Researcher: The target is Thiamine-binding protein domain-containing protein, from bacteria: MSAVLDFSIFPLDKGVSLSAYVARAIRIVKESGLPYVFSPMSTSVEGEWDEVLALVTRCKDELAKDCDRIHVAIRVDWRDGPGGRLSAKVKSVEEKL

The starting antibody Fv, numbered sequentially along each chain, is: VH: EVQLQQSGPELVKPGASVKMSCKASGYTFTMFLMHWVKQKPGQGLEWIGYIDPYDGLTKYNEKFKGKATLTSDKSSSTAYMELSSLTSEDSAVYYCARNFPSMYWGQGTLVTVSA VL: DIVMTQSPATLSVTPGDRVSLSCRASQSVSNYLHWYRQKSHESPRLLIKYASQSESGIPSRFSGSGSGSDFTLSINSVEPEDVGVYYCQNSYSYPLTFGSGTKLEIK

Predicted complex (target, then binder):
Amino acid sequence: MSAVLDFSIFPLDKGVSLSAYVARAIRIVKESGLPYVFSPMSTSVEGEWDEVLALVTRCKDELAKDCDRIHVAIRVDWRDGPGGRLSAKVKSVEEKL
Amino acid sequence: EVQLQQSGPELVKPGASVKMSCKASGYTFTMFLMHWVKQKPGQGLEWIGYIDPYDGLTKYNEKFKGKATLTSDKSSSTAYMELSSLTSEDSAVYYCARNFPSMYWGQGTLVTVSA
Amino acid sequence: DIVMTQSPATLSVTPGDRVSLSCRASQSVSNYLHWYRQKSHESPRLLIKYASQSESGIPSRFSGSGSGSDFTLSINSVEPEDVGVYYCQNSYSYPLTFGSGTKLEIK
């Protein structure tokens, strides 16, 4: 089974200088071993349902070490079937260009 | 096309240091981790550590702390590994690899430590 | 550290044989288990990612199965070009670890 999760995460208590905090969350995605795509407004990851949600939890827990209030927006597309959907979606669009 | 081009072979003496390079092209260097892997002749693979080129943060296998130092240069899209206090146990091929699981590996840098 | 144990160490086969390579983890790695083939004097090549997902461009005769701590790479019909050493690799937790490899050779 496959879940494609798109999320954005950043602290609300740190003013306008957010890049270092977002970088800490993004590094957790880079370390995760899950396929991912970074977009200007969000990050997409693919995996089993519980694993992609646990990844977002890990990102929040990392920021919670020194942030008092954290915004997270999550959107999930789940399908019963094989994975590899992030790569397939990007390749399908590229082939139609 | 994504490519990782590593520096050429090194023949060095015990006790010396060596610094090798891994030049990346075909992708945004700062958006992926660069890992380093050791393979002694005829043996398996051993993870050394990674560097995140975005901010230079590193993570090391405890076995290689003090032995390997990972750095990178954003402007040249190049990752570096320095090995210090070389011994015959450091004679190996060293690979760079982009993220894990990795579909992109460098061709390897052979280091031979010989008196 | 998660220890990855591969068996057999060497597998000698005839072209056309169906073969299975085993990889066992000392603790659960969920599906964060990947398979590489390394041919003589070459870098490793990713074959199967996340236990069962074929990498782009990999022949369909390669397949992966398993989850948790017990994994299998299957080659439906071995071809002479499949000679090499096969490694499984944990990406569940750090340090990342590889199995000791299974050498596949043609007799």

Modeller: All structures and binding effects here are computed estimates, untested by experiment.

Researcher: The first trial puts aspartate in place of VL Ser30 in CDR-L1 and glutamate in place of VL Gln53 in CDR-L2. What happens?

Modeller: A large predicted loss, so the starting design remains the template, the best so far. VL Ser30 hydrogen-bonds to target Glu51, which might repel an added acid, but the variant cannot be placed reliably.

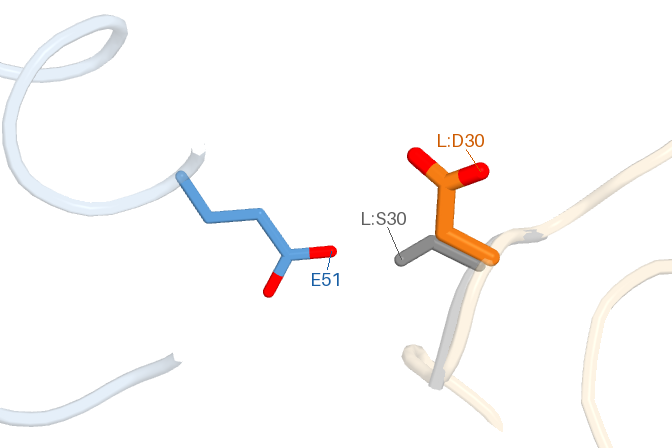
Aspartate in place of VL Ser30 near target Glu51, with the old side chain gray, the new orange and target residues blue. Throughout, dashed lines are the polar contacts of just the one model drawn; the discussion ignores those that don't recur across predictions.

Researcher: What about serine in place of VH Asp55, in CDR-H2?

Modeller: It is predicted to bind far more weakly. The aspartate forms a salt bridge with target Arg27, which neutral serine cannot replace. No dependable pose emerges.

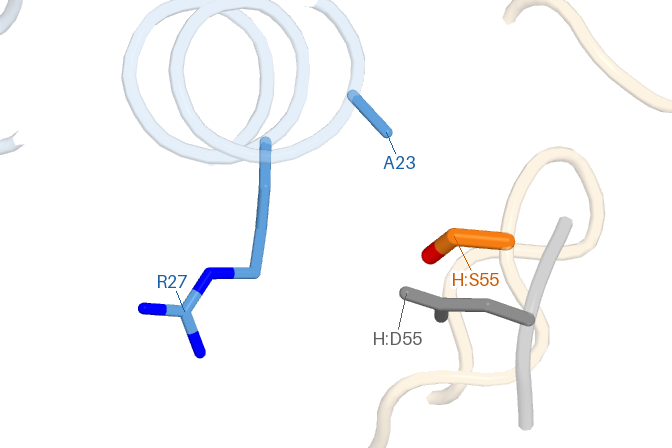
Serine in place of VH Asp55, with target Ala23 and Arg27.

Researcher: And isoleucine in place of VH Phe32, tyrosine in place of VH Leu57, lysine in place of VH Pro101 and serine in place of VL Asn31?

Modeller: Predicted binding is about unchanged, and the template stays. The pose shifts, and in CDR-H3, VH Lys101 hydrogen-bonds to target Gly33 and Ser87 and rests against Pro35. However, VH Ile32 only grazes target Tyr36, and VH Asn99 and VL Tyr50 lose hydrogen bonds. Gains and losses may cancel.

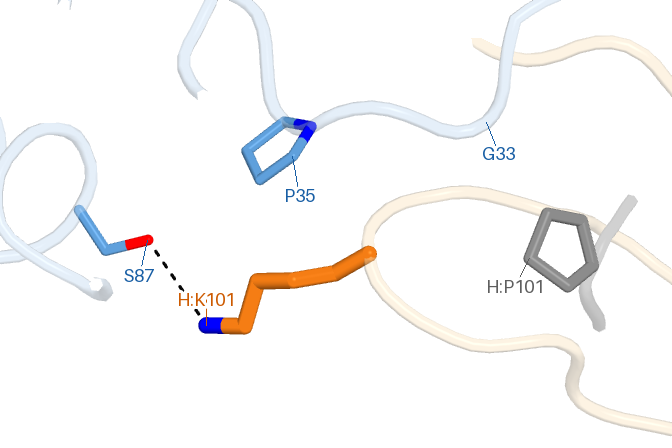
Lysine in place of VH Pro101, with target Gly33, Pro35 and Ser87.

Researcher: How does tyrosine in place of VH Asp55 fare?

Modeller: It is expected to be a much weaker binder, with no trustworthy pose. Small and large neutral replacements both fare badly, suggesting that the charge facing target Arg27 matters.

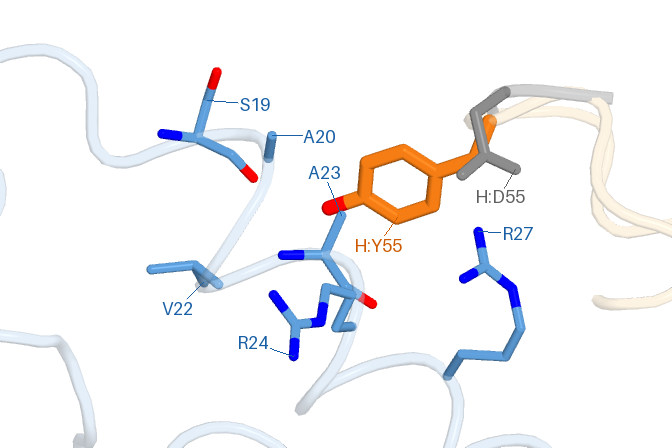
Tyrosine in place of VH Asp55, with target Ala23, Arg24 and Arg27.

Researcher: What about tyrosine in place of VH Leu57 alone, in CDR-H2?

Modeller: A predicted gain, and this becomes the template. Like leucine, tyrosine lies against target Arg27, and VH Tyr50 now does too. A flat ring may suit arginine's flat, charged group better than a branched chain does.

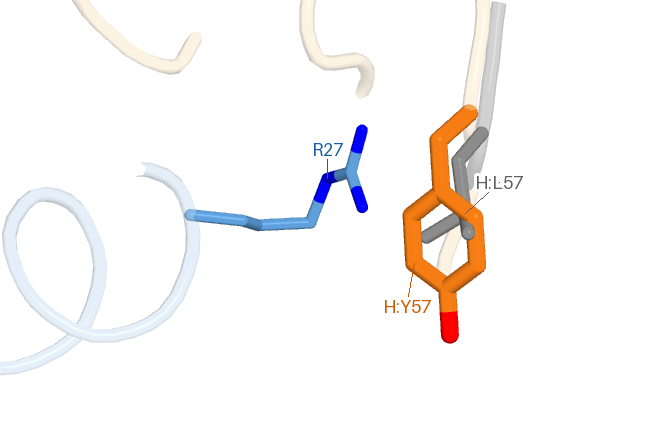
Tyrosine in place of VH Leu57, with target Arg27.

Researcher: Next, valine in place of VH Thr30, lysine in place of VH Asp52, arginine in place of VH Tyr57 and tryptophan in place of VL Tyr94?

Modeller: This is predicted to bind far more weakly, and its placement is uncertain. VH Asp52 pairs with target Arg27 and Lys30, so two new positive charges nearby probably meet repulsion, though no single change is isolated.

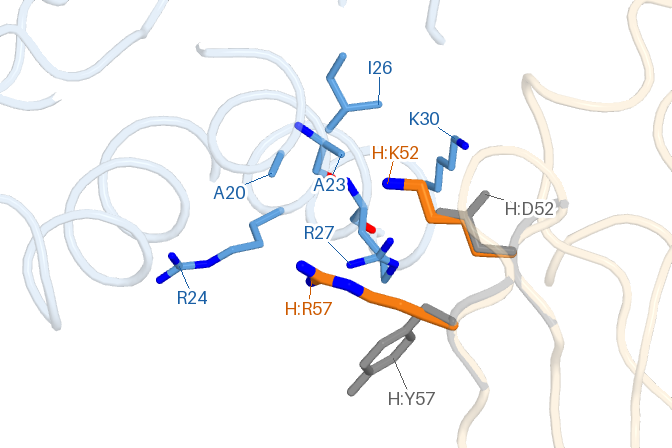
Lysine in place of VH Asp52 and arginine in place of VH Tyr57, with target Arg27 and Lys30.

Researcher: And tyrosine in place of VH Leu33, in CDR-H1?

Modeller: The predicted loss is large. Leucine nestles against target Lys30 and Glu31. Tyrosine may fit that helix surface poorly, but there is no reliable pose to show how.

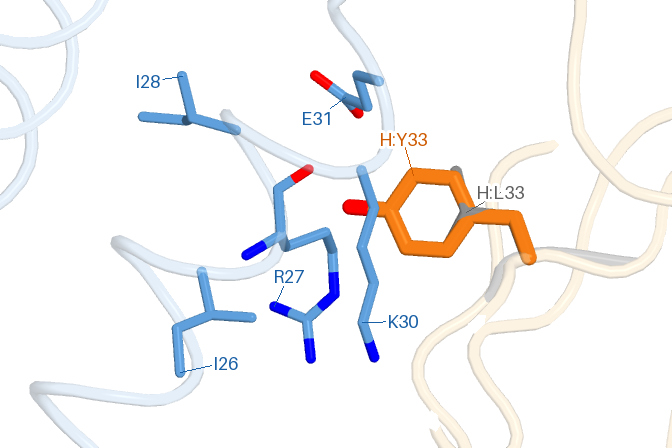
Tyrosine in place of VH Leu33, with target Arg27, Lys30 and Glu31.

Researcher: What about glutamine in place of VH Met31, tryptophan in place of VH Phe32, glycine in place of VH Phe100 and threonine in place of VL Gln53?

Modeller: This is predicted to bind more tightly, and all four enter the template. In CDR-H1, VH Trp32 covers target Gly33 and Leu34 as well as Tyr36, while VH Gln31 keeps the backbone hydrogen bond to target Tyr36 but leaves Phe38. VH Gly100 and VL Thr53 only brush the target.

As the pose shifts, VH Asn99 gains a hydrogen bond to target Lys30, VH Thr30 loses one, and VL Tyr32 meets target Arg58. The broader ring plausibly helps, but credit belongs to the set.

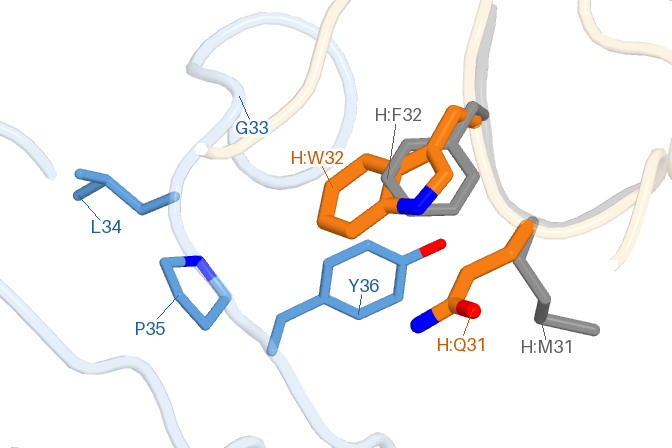
Tryptophan in place of VH Phe32 and glutamine in place of VH Met31, with target Gly33 through Tyr36.

Researcher: And arginine in place of VH Tyr50, glutamate in place of VH Asp55, isoleucine in place of VH Pro101 and histidine in place of VL Tyr94?

Modeller: A much weaker binder is expected. Both tyrosines contact target Glu31, the aspartate pairs with target Arg27, and the proline sits on target Pro35. Without a credible new pose, the cause stays unresolved.

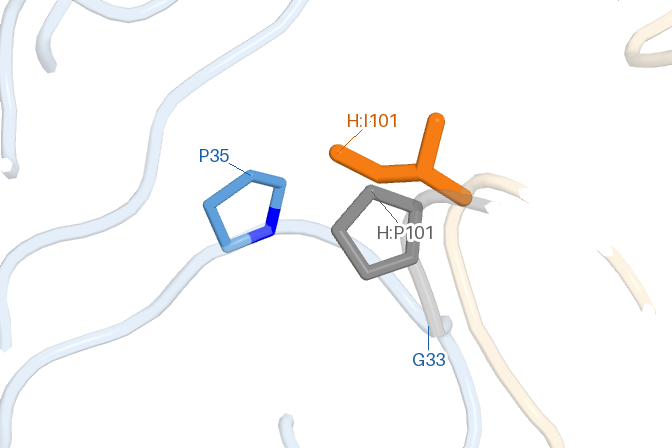
Isoleucine in place of VH Pro101, with target Gly33 and Pro35.

Researcher: What does phenylalanine in place of both VL Tyr32 and VL Tyr92 do, in CDR-L1 and CDR-L3?

Modeller: Predicted binding hardly moves, so the template stands. VL Phe32 still lies against target Ala54 and Arg58, and VL Phe92 keeps its backbone hydrogen bond to that arginine, though it loses the packing. Neither hydroxyl seems essential.

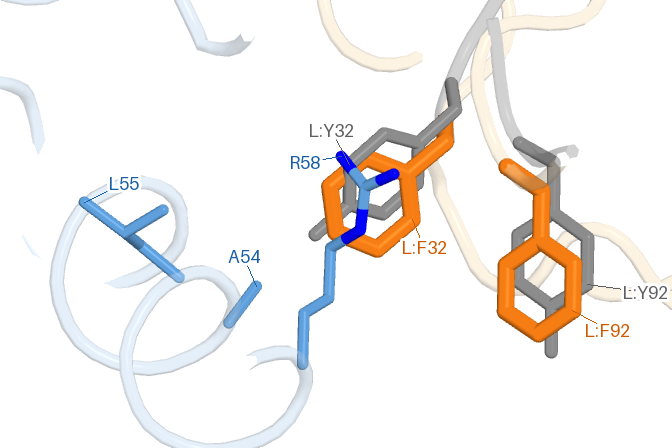
Phenylalanine in place of VL Tyr32 and VL Tyr92, with target Ala54, Leu55 and Arg58.

Researcher: And aspartate in place of VH Tyr54, in CDR-H2?

Modeller: It is predicted to bind about equally and is not kept. Tyrosine skims target Lys30, whereas aspartate forms a salt bridge with it. The cost of pulling water off the charges may offset the attraction.

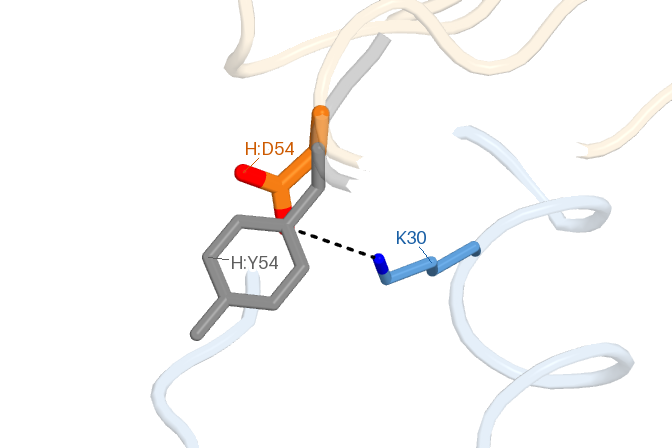
Aspartate in place of VH Tyr54, with target Lys30.

Researcher: Next, tyrosine in place of VH Leu33, phenylalanine in place of VH Tyr54, leucine in place of VL Tyr92 and aspartate in place of VL Tyr94?

Modeller: A large predicted loss. VL Asp94 puts negative charge beside target Glu31, and VL Leu92 loses the hydrogen bond and packing with target Arg58. Both could hurt. VH Tyr33 gains a hydrogen bond to target Arg27's backbone, yet that change fares badly alone and may contribute too.

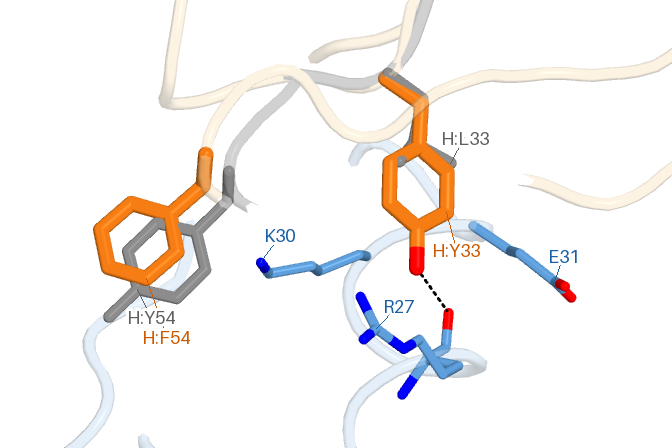
Tyrosine in place of VH Leu33 and phenylalanine in place of VH Tyr54, with target Arg27, Lys30 and Glu31.

Researcher: How about methionine in place of VH Tyr57?

Modeller: It is predicted to bind more weakly. Methionine still touches target Arg27 but, like the original leucine, lacks a ring, which supports an aromatic preference here.

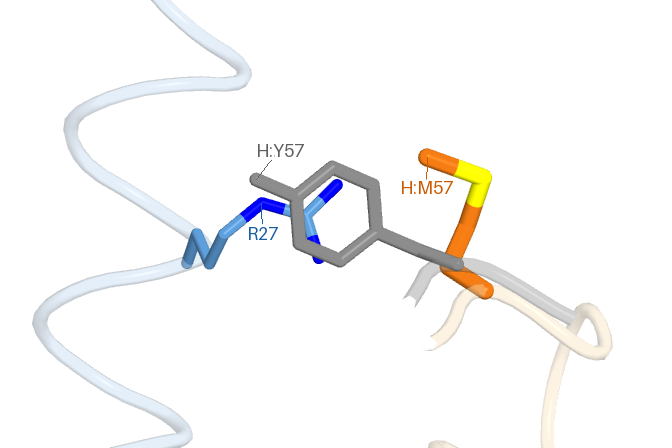
Methionine in place of VH Tyr57, with target Arg27.

Researcher: And aspartate in place of VH Asn99 in CDR-H3, with asparagine in place of VL Tyr50 in CDR-L2?

Modeller: That is expected to be a far weaker binder. Hydrogen bonds to the target backbone at Lys30 and Ser32 disappear, and VH Trp32 slips off target Gly33. New contacts, including a hydrogen bond from VL Asn50 to target Glu51, apparently cannot compensate.

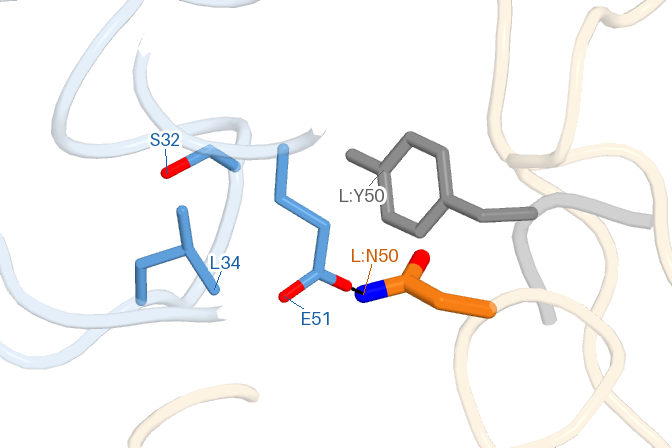
Asparagine in place of VL Tyr50, with target Ser32, Leu34 and Glu51.

Researcher: What about tryptophan in place of VH Asp52, in CDR-H2?

Modeller: The predicted loss is large, with no settled pose. A bulky neutral ring cannot supply the salt bridges to target Arg27 and Lys30, and may crowd them.

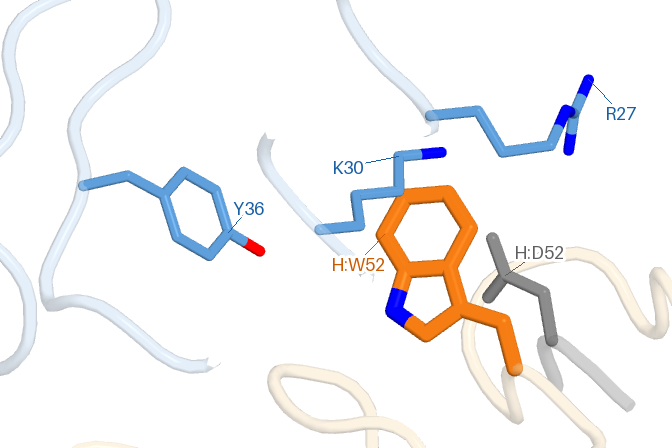
Tryptophan in place of VH Asp52, with target Arg27, Lys30 and Tyr36.

Researcher: And phenylalanine in place of VH Tyr57, with isoleucine in place of VL Asn31 in CDR-L1?

Modeller: This is expected to be a stronger binder and becomes the template. VH Phe57 keeps a ring on target Arg27. Where asparagine has no lasting contact, VL Ile31 rests against target Glu51 and Ala54, and VL Thr53 now hydrogen-bonds to that glutamate. The added nonpolar contact may explain the gain, though neither change is isolated.

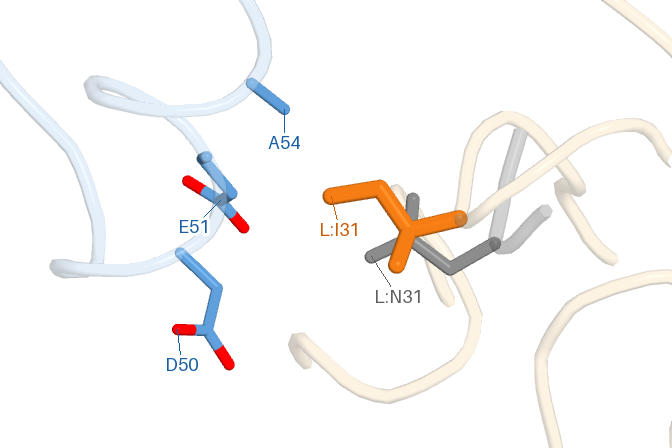
Isoleucine in place of VL Asn31, with target Asp50, Glu51 and Ala54.

Researcher: What does aspartate in place of VL Ser93 do, in CDR-L3?

Modeller: No real difference is predicted, and the template stays. Neither residue engages the target consistently, which probably explains it.

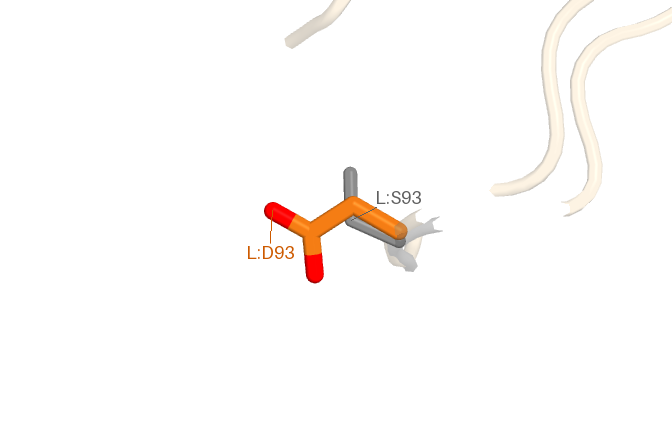
Aspartate in place of VL Ser93, with no target residue close enough to draw.

Researcher: Which design is best overall?

Modeller: The current template, predicted to bind far more tightly than the start. It carries VH Gln31, Trp32, Phe57 and Gly100, with VL Ile31 and Thr53: VH: EVQLQQSGPELVKPGASVKMSCKASGYTFTQWLMHWVKQKPGQGLEWIGYIDPYDGFTKYNEKFKGKATLTSDKSSSTAYMELSSLTSEDSAVYYCARNGPSMYWGQGTLVTVSA VL: DIVMTQSPATLSVTPGDRVSLSCRASQSVSIYLHWYRQKSHESPRLLIKYASTSESGIPSRFSGSGSGSDFTLSINSVEPEDVGVYYCQNSYSYPLTFGSGTKLEIK

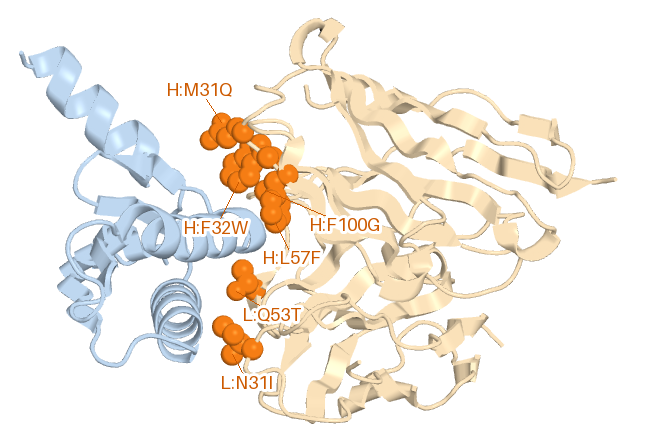
The final complex, with the target pale blue, the binder pale orange and side chains that differ from the start as orange spheres.

Researcher: What does this target want from a binder?

Modeller: The predictions favor aspartates at VH 52 and 55 facing the target's basic Arg27 and Lys30 patch, an aromatic ring at VH 57, and leucine at VH 33. VH Tyr50, VH Lys59 and VL Tyr94 surround target Glu31, while VH Asn99 and VL Tyr50 hydrogen-bond to the target backbone.

Rings at VL 32 and 92 suit the surface around target Arg58, with hydroxyls apparently optional. Tryptophan at VH 32, over target Gly33, Leu34 and Tyr36, and nonpolar isoleucine at VL 31, against target Ala54, are favored too, though only as parts of combined changes.

The predictions argue against removing either aspartate or putting tyrosine at VH 33 and, less directly, against placing acids beside target Glu31 or Glu51.